User: My target is valyl-tRNA synthetase, possibly just one domain of it: MIKQMTIALMLIAPGVLASQVDDTNNSIVEYATRTAKDYCHPSNTECVIEFSSKITAAFKDGQNDVEHRRMKEKTLSKRYEQRLNVTECVPSDKKYKEICASMVDRLVDSYNRGLNSK
My starting nanobody is: EVQLVESGGGLVQPGGSLTLSCAASGFPFNTSMMAWYRQAPGKKRELVAGIIAFVFIVYMDSVKGRFTISRDNAKNSVYLQMNSLRAEDTAVYYCATLLVRGYFSRYVWGQGTLVTVSS

A model of the two together, with the target as the first chain:
Amino acid sequence: MIKQMTIALMLIAPGVLASQVDDTNNSIVEYATRTAKDYCHPSNTECVIEFSSKITAAFKDGQNDVEHRRMKEKTLSKRYEQRLNVTECVPSDKKYKEICASMVDRLVDSYNRGLNSK
Amino acid sequence: EVQLVESGGGLVQPGGSLTLSCAASGFPFNTSMMAWYRQAPGKKRELVAGIIAFVFIVYMDSVKGRFTISRDNAKNSVYLQMNSLRAEDTAVYYCATLLVRGYFSRYVWGQGTLVTVSS
């Protein structure tokens, strides 16, 4: 029997004013958790919560960069990817190269979503 | 500097309840991942519960239905409500966050609070 972690998705109740709740943050976290579950082994809850946190942070980096940079979004995205490859994938074992590339792709995708979110 | 300060540990009988609190400072709290870990003597530290925002919550299997993690962003605090406590829940409980800065991440840990479940 495969052990199951119950994931409780707690949505903000319909009566809450949108201006007092950051709906963008809740949407980002929902996206991040779905992405992390797709990347991580289903039973590895530490992977899921850790990668969810990293995906969320990448989105926020994109939002911040679009507001404070004169560079084109394509240039920002390329630089973000290059930095991730240097820090995460260059030092990794050759046999984990594809797993690491998949991780970087998901982080870059989240960063690009942040760049395009305004 | 990042600080996490736990409180609420103590001695409790089997079947009893405790609420742990963790006050956080020095980082953007509202979007952070917050977690409770525990470590019993001679065992490795294990994830008990984790929360991101108000929408993503996880629990280890043995505490599901008995423990509830929650957060209060106005007070920069995270809580662990522990009900139906058992002897195997005896451990030092740690509040933790994962700080993510672009391409780097590291855990920050509180000092821990002892929970003893004993007759």
How does it sit on the target?

Reply: All structures and outcomes here are computed predictions, plausible but unconfirmed by measurement. Numbering runs sequentially along each chain, not by an antibody scheme.

The nanobody lies against a mostly helical surface. Its CDR2 residues I52, V55 and F56, with M33 of CDR1, cover a hydrophobic patch around target V29 and I49. Framework Y37 hydrogen-bonds to target E46. In CDR3, L98 and V100 lie along target E50, K54 and A57, while Y103 and F104 reach target T87.

User: The start is our first baseline. In CDR2, V55 rests on target N26 and V29, while I57 has no lasting contact. Say whether V55L with I57T raises binding.

Reply: It doesn't; predicted binding is about flat, and the baseline stays. L55 only grazes target N26, and T57 makes no stable contact, so neither seems to add useful surface.

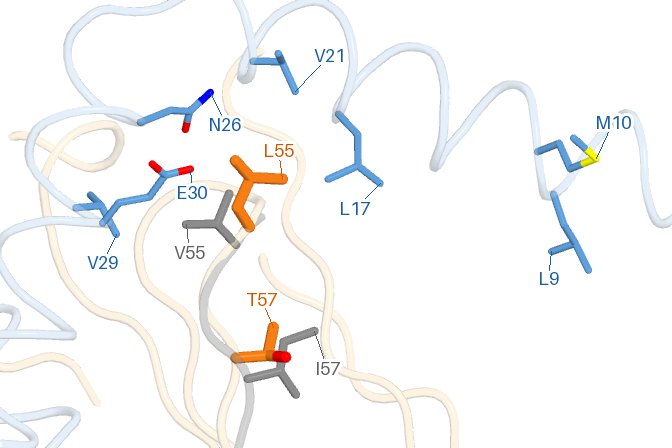
V55L and I57T, with old side chains gray, new ones orange and target residues, including N26, V29 and E30, blue. Each close-up shows one of several predicted models, with close polar atoms joined by dashes; a bond that most other predictions lack is treated as absent in the text.

User: Binder I52 touches target V29, I49 and S52, and V55 shares V29. How does binding shift, if at all, with I52W and V55W?

Reply: It shifts sharply downward in the prediction, with no reliable pose. Two tryptophans are probably too bulky for a patch suited to smaller aliphatic groups.

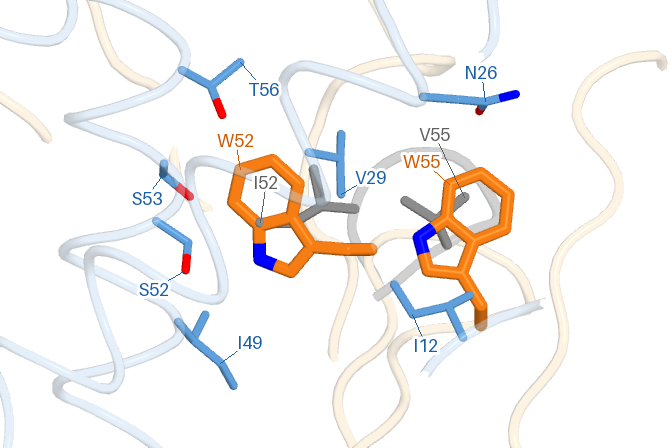
I52W and V55W near target N26, V29, I49 and S52.

User: T31 in CDR1 meets target N25, and L98 in CDR3 meets target E50. Following T31N and L98K, how does the binder compare with the baseline?

Reply: It is predicted to bind far worse, and its placement becomes uncertain. Lysine might seem to suit target E50, but partly burying a charge near target K54 could cost more than it returns. T31N may also contribute.

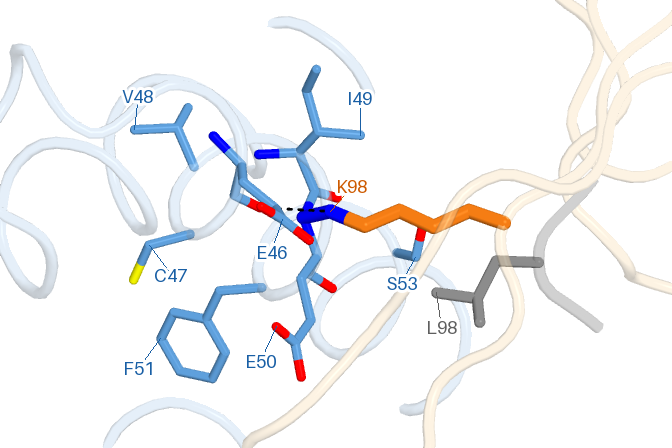
L98K beside target E46, I49, E50 and S53.

User: Binder L98 lies on target E50, and F104 on target T87. What are L98F and F104Y likely to do to binding?

Reply: Very little, by the prediction, so neither is kept. The pose shifts, and F98 spans target E50, S53 and K54, while Y104 has no consistent contact. Binder T31 gains a hydrogen bond to target K60, but I52 leaves target S52. Gains and losses may cancel.

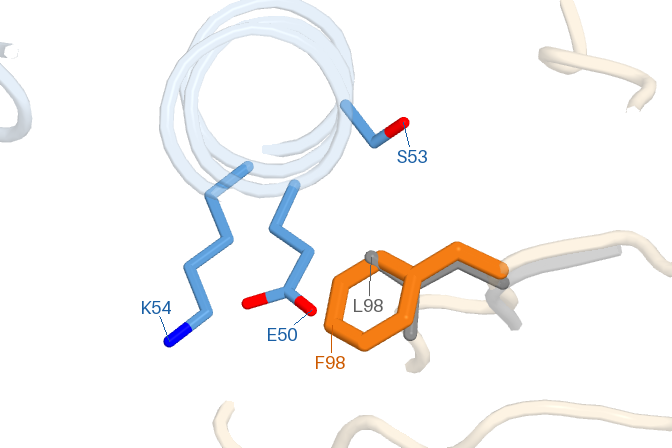
L98F with target E50, S53 and K54.

User: In CDR2, G50 just brushes target I49, and I57 has no regular partner. Are G50F and I57L likely to hurt the interaction?

Reply: Yes, they are predicted to hurt it. F50 presses on target I49, and L57 skims target T6, I7 and A8. However, binder I52 loses target I49 and S52, and Y37 loses its hydrogen bond. The new ring may displace packing that was already useful.

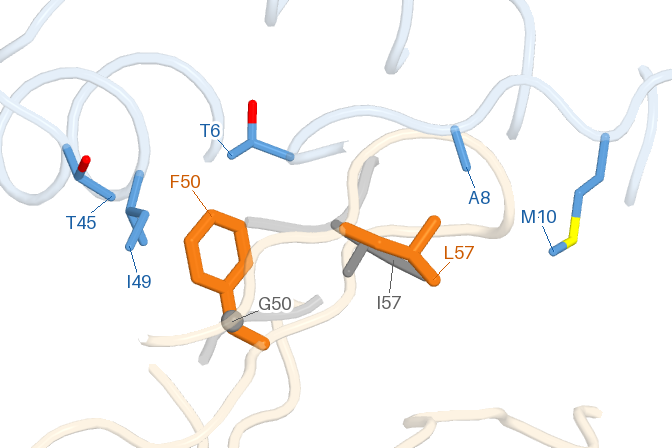
G50F and I57L with target T6, A8, T45 and I49.

User: Binder I52 contacts target V29, I49 and S52, while F56 contacts target T33, V48 and I49. Estimate whether I52L with F56L improves, impairs or maintains binding.

Reply: It improves predicted binding, and this step becomes the baseline. L52 keeps the same partners, and L56 keeps target V48 and I49. Leucines may fit this hydrophobic surface more comfortably, though the contacts show no clear cause and neither substitution is tested alone.

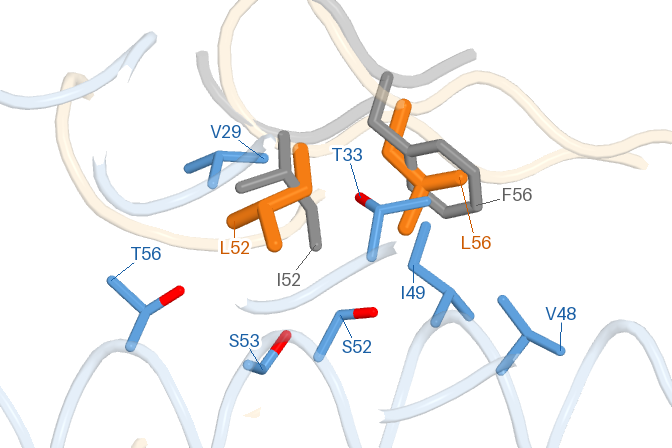
I52L and F56L among target V29, T33, V48, I49 and S52.

User: M33 in CDR1 sits on target I49, and S105 in CDR3 grazes target K54. Say whether M33W with S105W raises binding.

Reply: It does in the prediction, and both carry forward. W33 stays on target I49, and W105 lies against target E50 and K54. Binder T31 gains target N25 and T56, and F54 gains target D22, while the framework releases target E46. Either large ring could help by burying more surface.

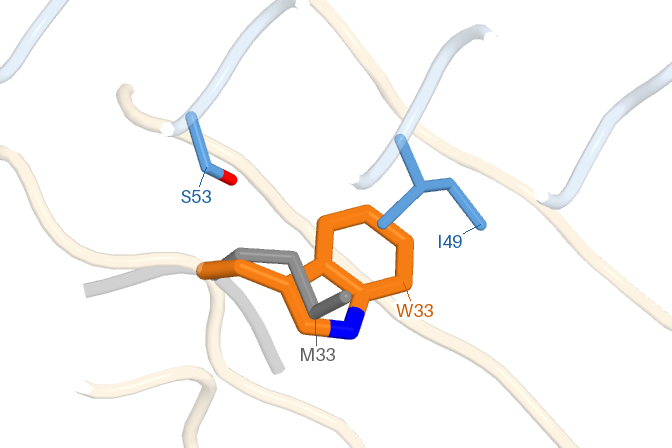
M33W next to target I49 and S53.

User: N30 in CDR1 lightly touches target V21, D22 and N25, and A53 in CDR2 rests on target V29. How does binding shift with N30L and A53T?

Reply: Computed binding shifts far downward, and no dependable pose emerges. Branched threonine may crowd a space that fits alanine, or leucine may suit the polar target D22 and N25 poorly.

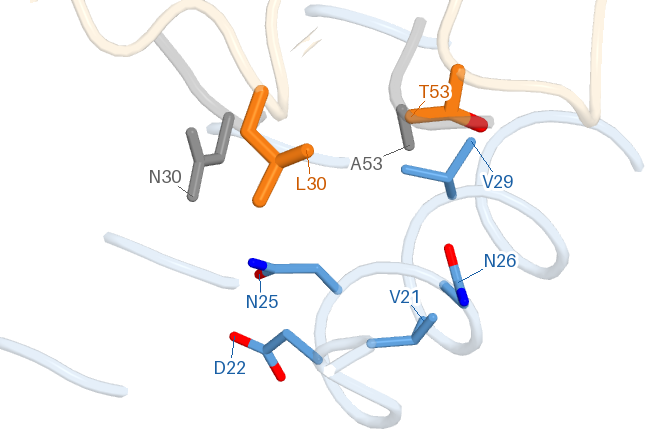
N30L and A53T near target V21, D22, N25 and V29.

User: In CDR3, G102 brushes target D61, and Y103 lies against target Y80, R83, L84 and T87. Following G102D and Y103G, how does the binder compare with the baseline?

Reply: It is expected to bind far worse and cannot be placed with confidence. Aspartate may be repelled by target D61 or disturb a turn that needs glycine, just as the loop loses its aromatic packing.

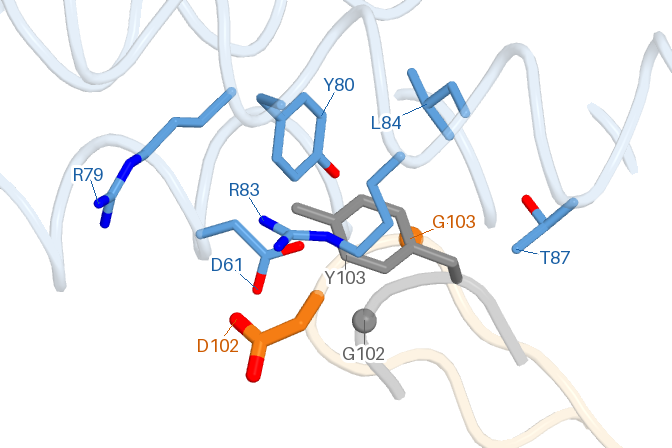
G102D and Y103G with target D61, Y80, R83, L84 and T87.

User: Binder W33 covers target I49, and Y103 covers that same patch from target Y80 to T87. What are W33Y and Y103W likely to do to binding?

Reply: Likely diminish it, according to the prediction. Both new rings keep their predecessors' partners, so the contacts don't explain the drop.

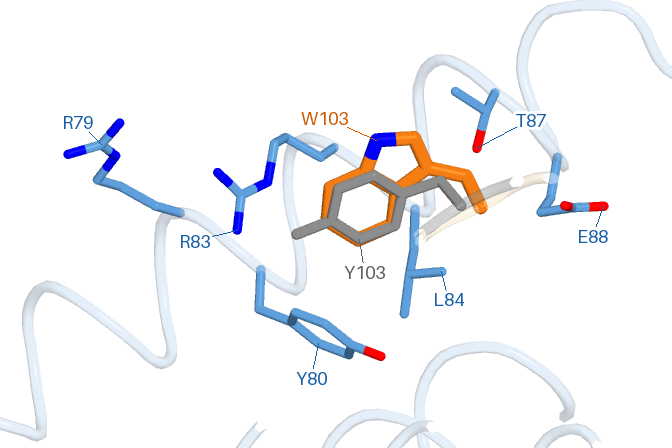
Y103W among target Y80, R83, L84 and T87.

User: Starting from those same contacts, are W33L and Y103G likely to hurt the interaction?

Reply: No, predicted binding stays about the same, and the baseline holds. G103 scarcely reaches target T87, but L33 contacts target I49 and S53, and framework Y37 and L47 return to target E46. These gains may offset the missing ring, or binder Y103 may matter less than its contacts suggest.

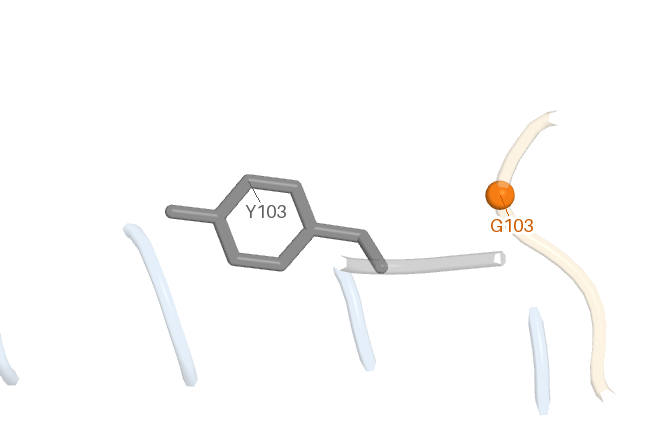
Y103G, with the old binder laid onto the new pose and no target residue close enough to draw.

User: L56 in CDR2 touches target I49, and Y107 in CDR3 hydrogen-bonds to target E50. Estimate whether L56Y with Y107W improves, impairs or maintains binding.

Reply: It greatly impairs modelled binding, leaving no trustworthy pose. Y107W removes a hydroxyl suited to target E50. Binder position 56 has accommodated phenylalanine, so any trouble there may come from adding a polar tip on a hydrophobic patch.

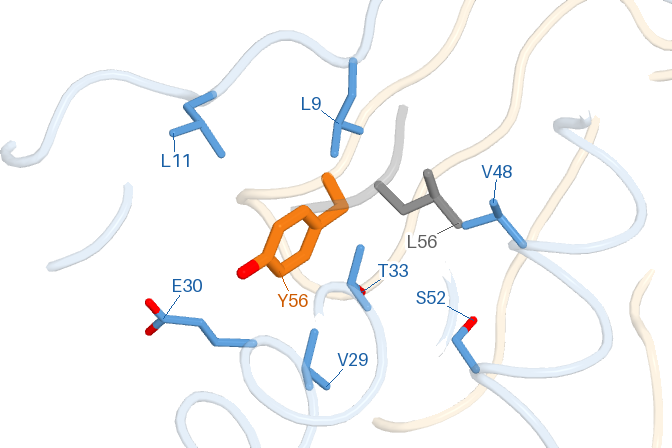
L56Y near target V29, T33, V48 and S52.

User: Binder W33 rests on target I49, and V58 in CDR2 on target T45. Say whether W33M with V58Y raises binding.

Reply: It doesn't; it lowers predicted binding greatly. M33 keeps target I49, and Y58 adds a hydrogen bond to target T45. Yet binder T31 loses target T56, and F54 loses target D22 and a backbone hydrogen bond to target N26. Redistributing bulk may loosen that edge of the interface.

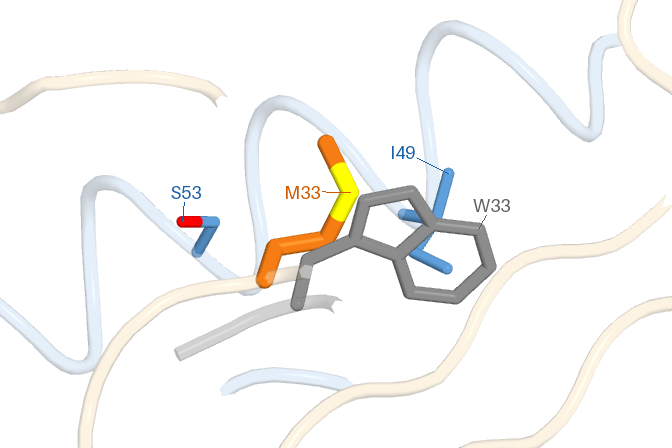
W33M beside target I49 and S53.

User: The baseline still has W33 on target I49, and Y103 on target Y80, R83, L84 and T87. How does binding shift with W33S and Y103F?

Reply: It is predicted to shift steeply downward, with no convincing pose. Serine is probably too small and polar to cover target I49. That seems the likelier cause, since even glycine at binder position 103 is tolerated alongside L33, but this step doesn't separate the two substitutions.

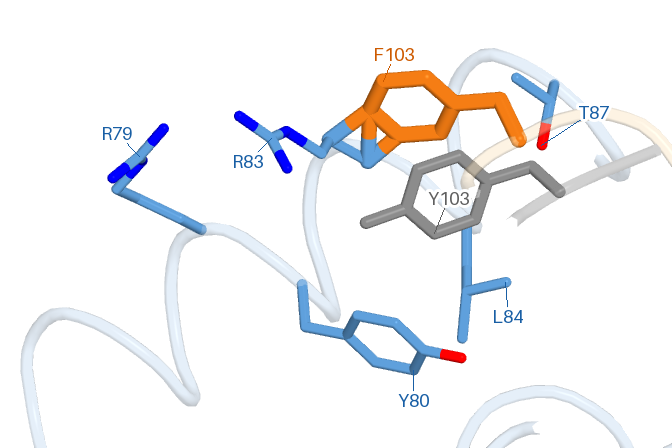
Y103F near target Y80, R83, L84 and T87.

User: Binder T31 contacts target N25 and T56, and W105 contacts target E50 and K54. Following T31S and W105S, how does the binder compare with the baseline?

Reply: It is predicted to bind better and becomes the new baseline. The pose moves, with S31 meeting target K60 and S105 hydrogen-bonding to target E50. Binder A53 gains target N25, V100 gains target K54, and Y103 forms a backbone hydrogen bond to that lysine, although L56 leaves target I49. Smaller side chains may let the loops settle differently. Since position 105 returns to serine, its tryptophan appears dispensable.

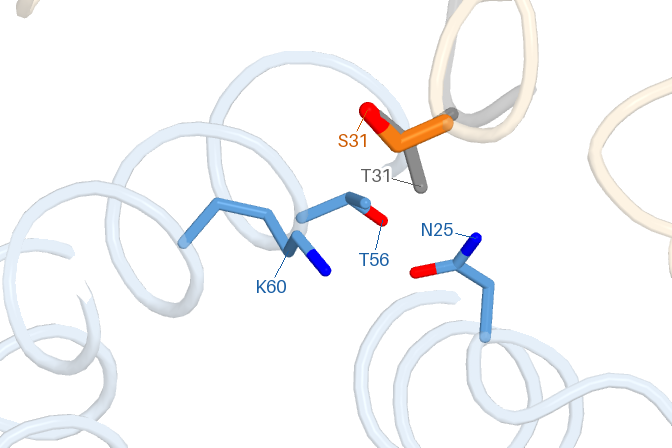
T31S with target N25, T56 and K60.

User: In this pose, binder W33 remains on target I49, and V58 touches target T45 and I49. What are W33L and V58N likely to do to binding?

Reply: They are expected to diminish it greatly, so neither is kept. L33 holds target I49, while N58 leaves it and hydrogen-bonds to target T45. The pose shifts, binder A53 loses target N25 and V29, and F54 loses its backbone hydrogen bond to target N26. Leucine at 33 is tolerated in an earlier pairing, and both replacements of V58 accompany large drops, so that compact valine may help seat CDR2.

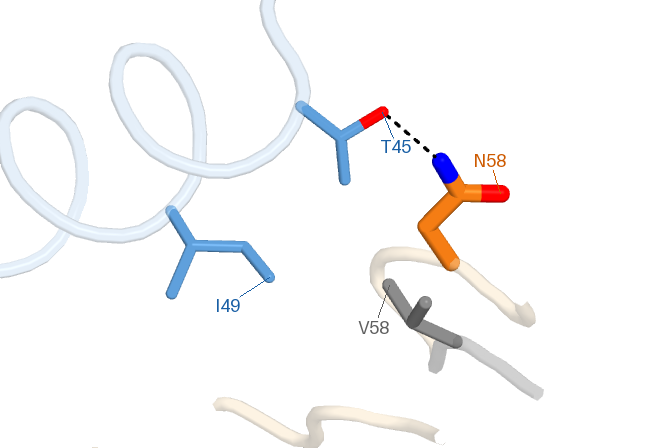
V58N beside target T45 and I49.

User: Which design comes out best overall?

Reply: The baseline reached with T31S and W105S is best: EVQLVESGGGLVQPGGSLTLSCAASGFPFNSSWMAWYRQAPGKKRELVAGILAFVLIVYMDSVKGRFTISRDNAKNSVYLQMNSLRAEDTAVYYCATLLVRGYFSRYVWGQGTLVTVSS

It differs from the start by T31S, M33W, I52L and F56L. It is predicted to bind far better than the start, and its interface is modelled with confidence.

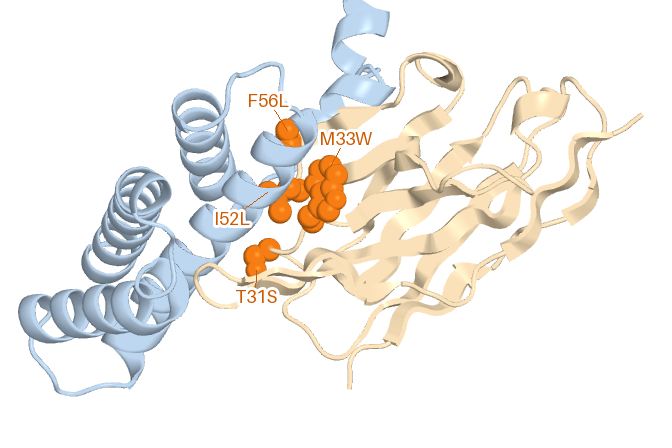
The whole final complex, with the target pale blue, the binder pale orange and side chains that differ from the start as orange spheres.

User: So what does this target want from a binder?

Reply: The predictions favor well-fitted hydrophobic cover for target V29 and I49. In the best design, that comes from a large nonpolar W33, aliphatic L52 and compact A53, V55 and V58. Leucine at binder position 56 accompanies a gain, though it has no lasting contact in the final pose. In CDR3, L98 and V100 follow the target helix from E50 to A57, while Y103 and F104 lie around target E88.

At the edges, they favor small polar side chains, with S31 by target K60 and S105 bonding to target E50, along with backbone hydrogen bonds at binder F54 and Y103.

They disfavor designs with large rings at binder positions 50, 52, 55 or 58, serine at 33, tyrosine at 33 or 56, asparagine at 58, lysine at 98 or aspartate at 102, as well as N30L with A53T. Every step pairs two substitutions, so these single-position preferences remain inferences. Overall, the predictions favor keeping CDR2 snugly seated over adding bulk or an extra hydrogen bond that disturbs it.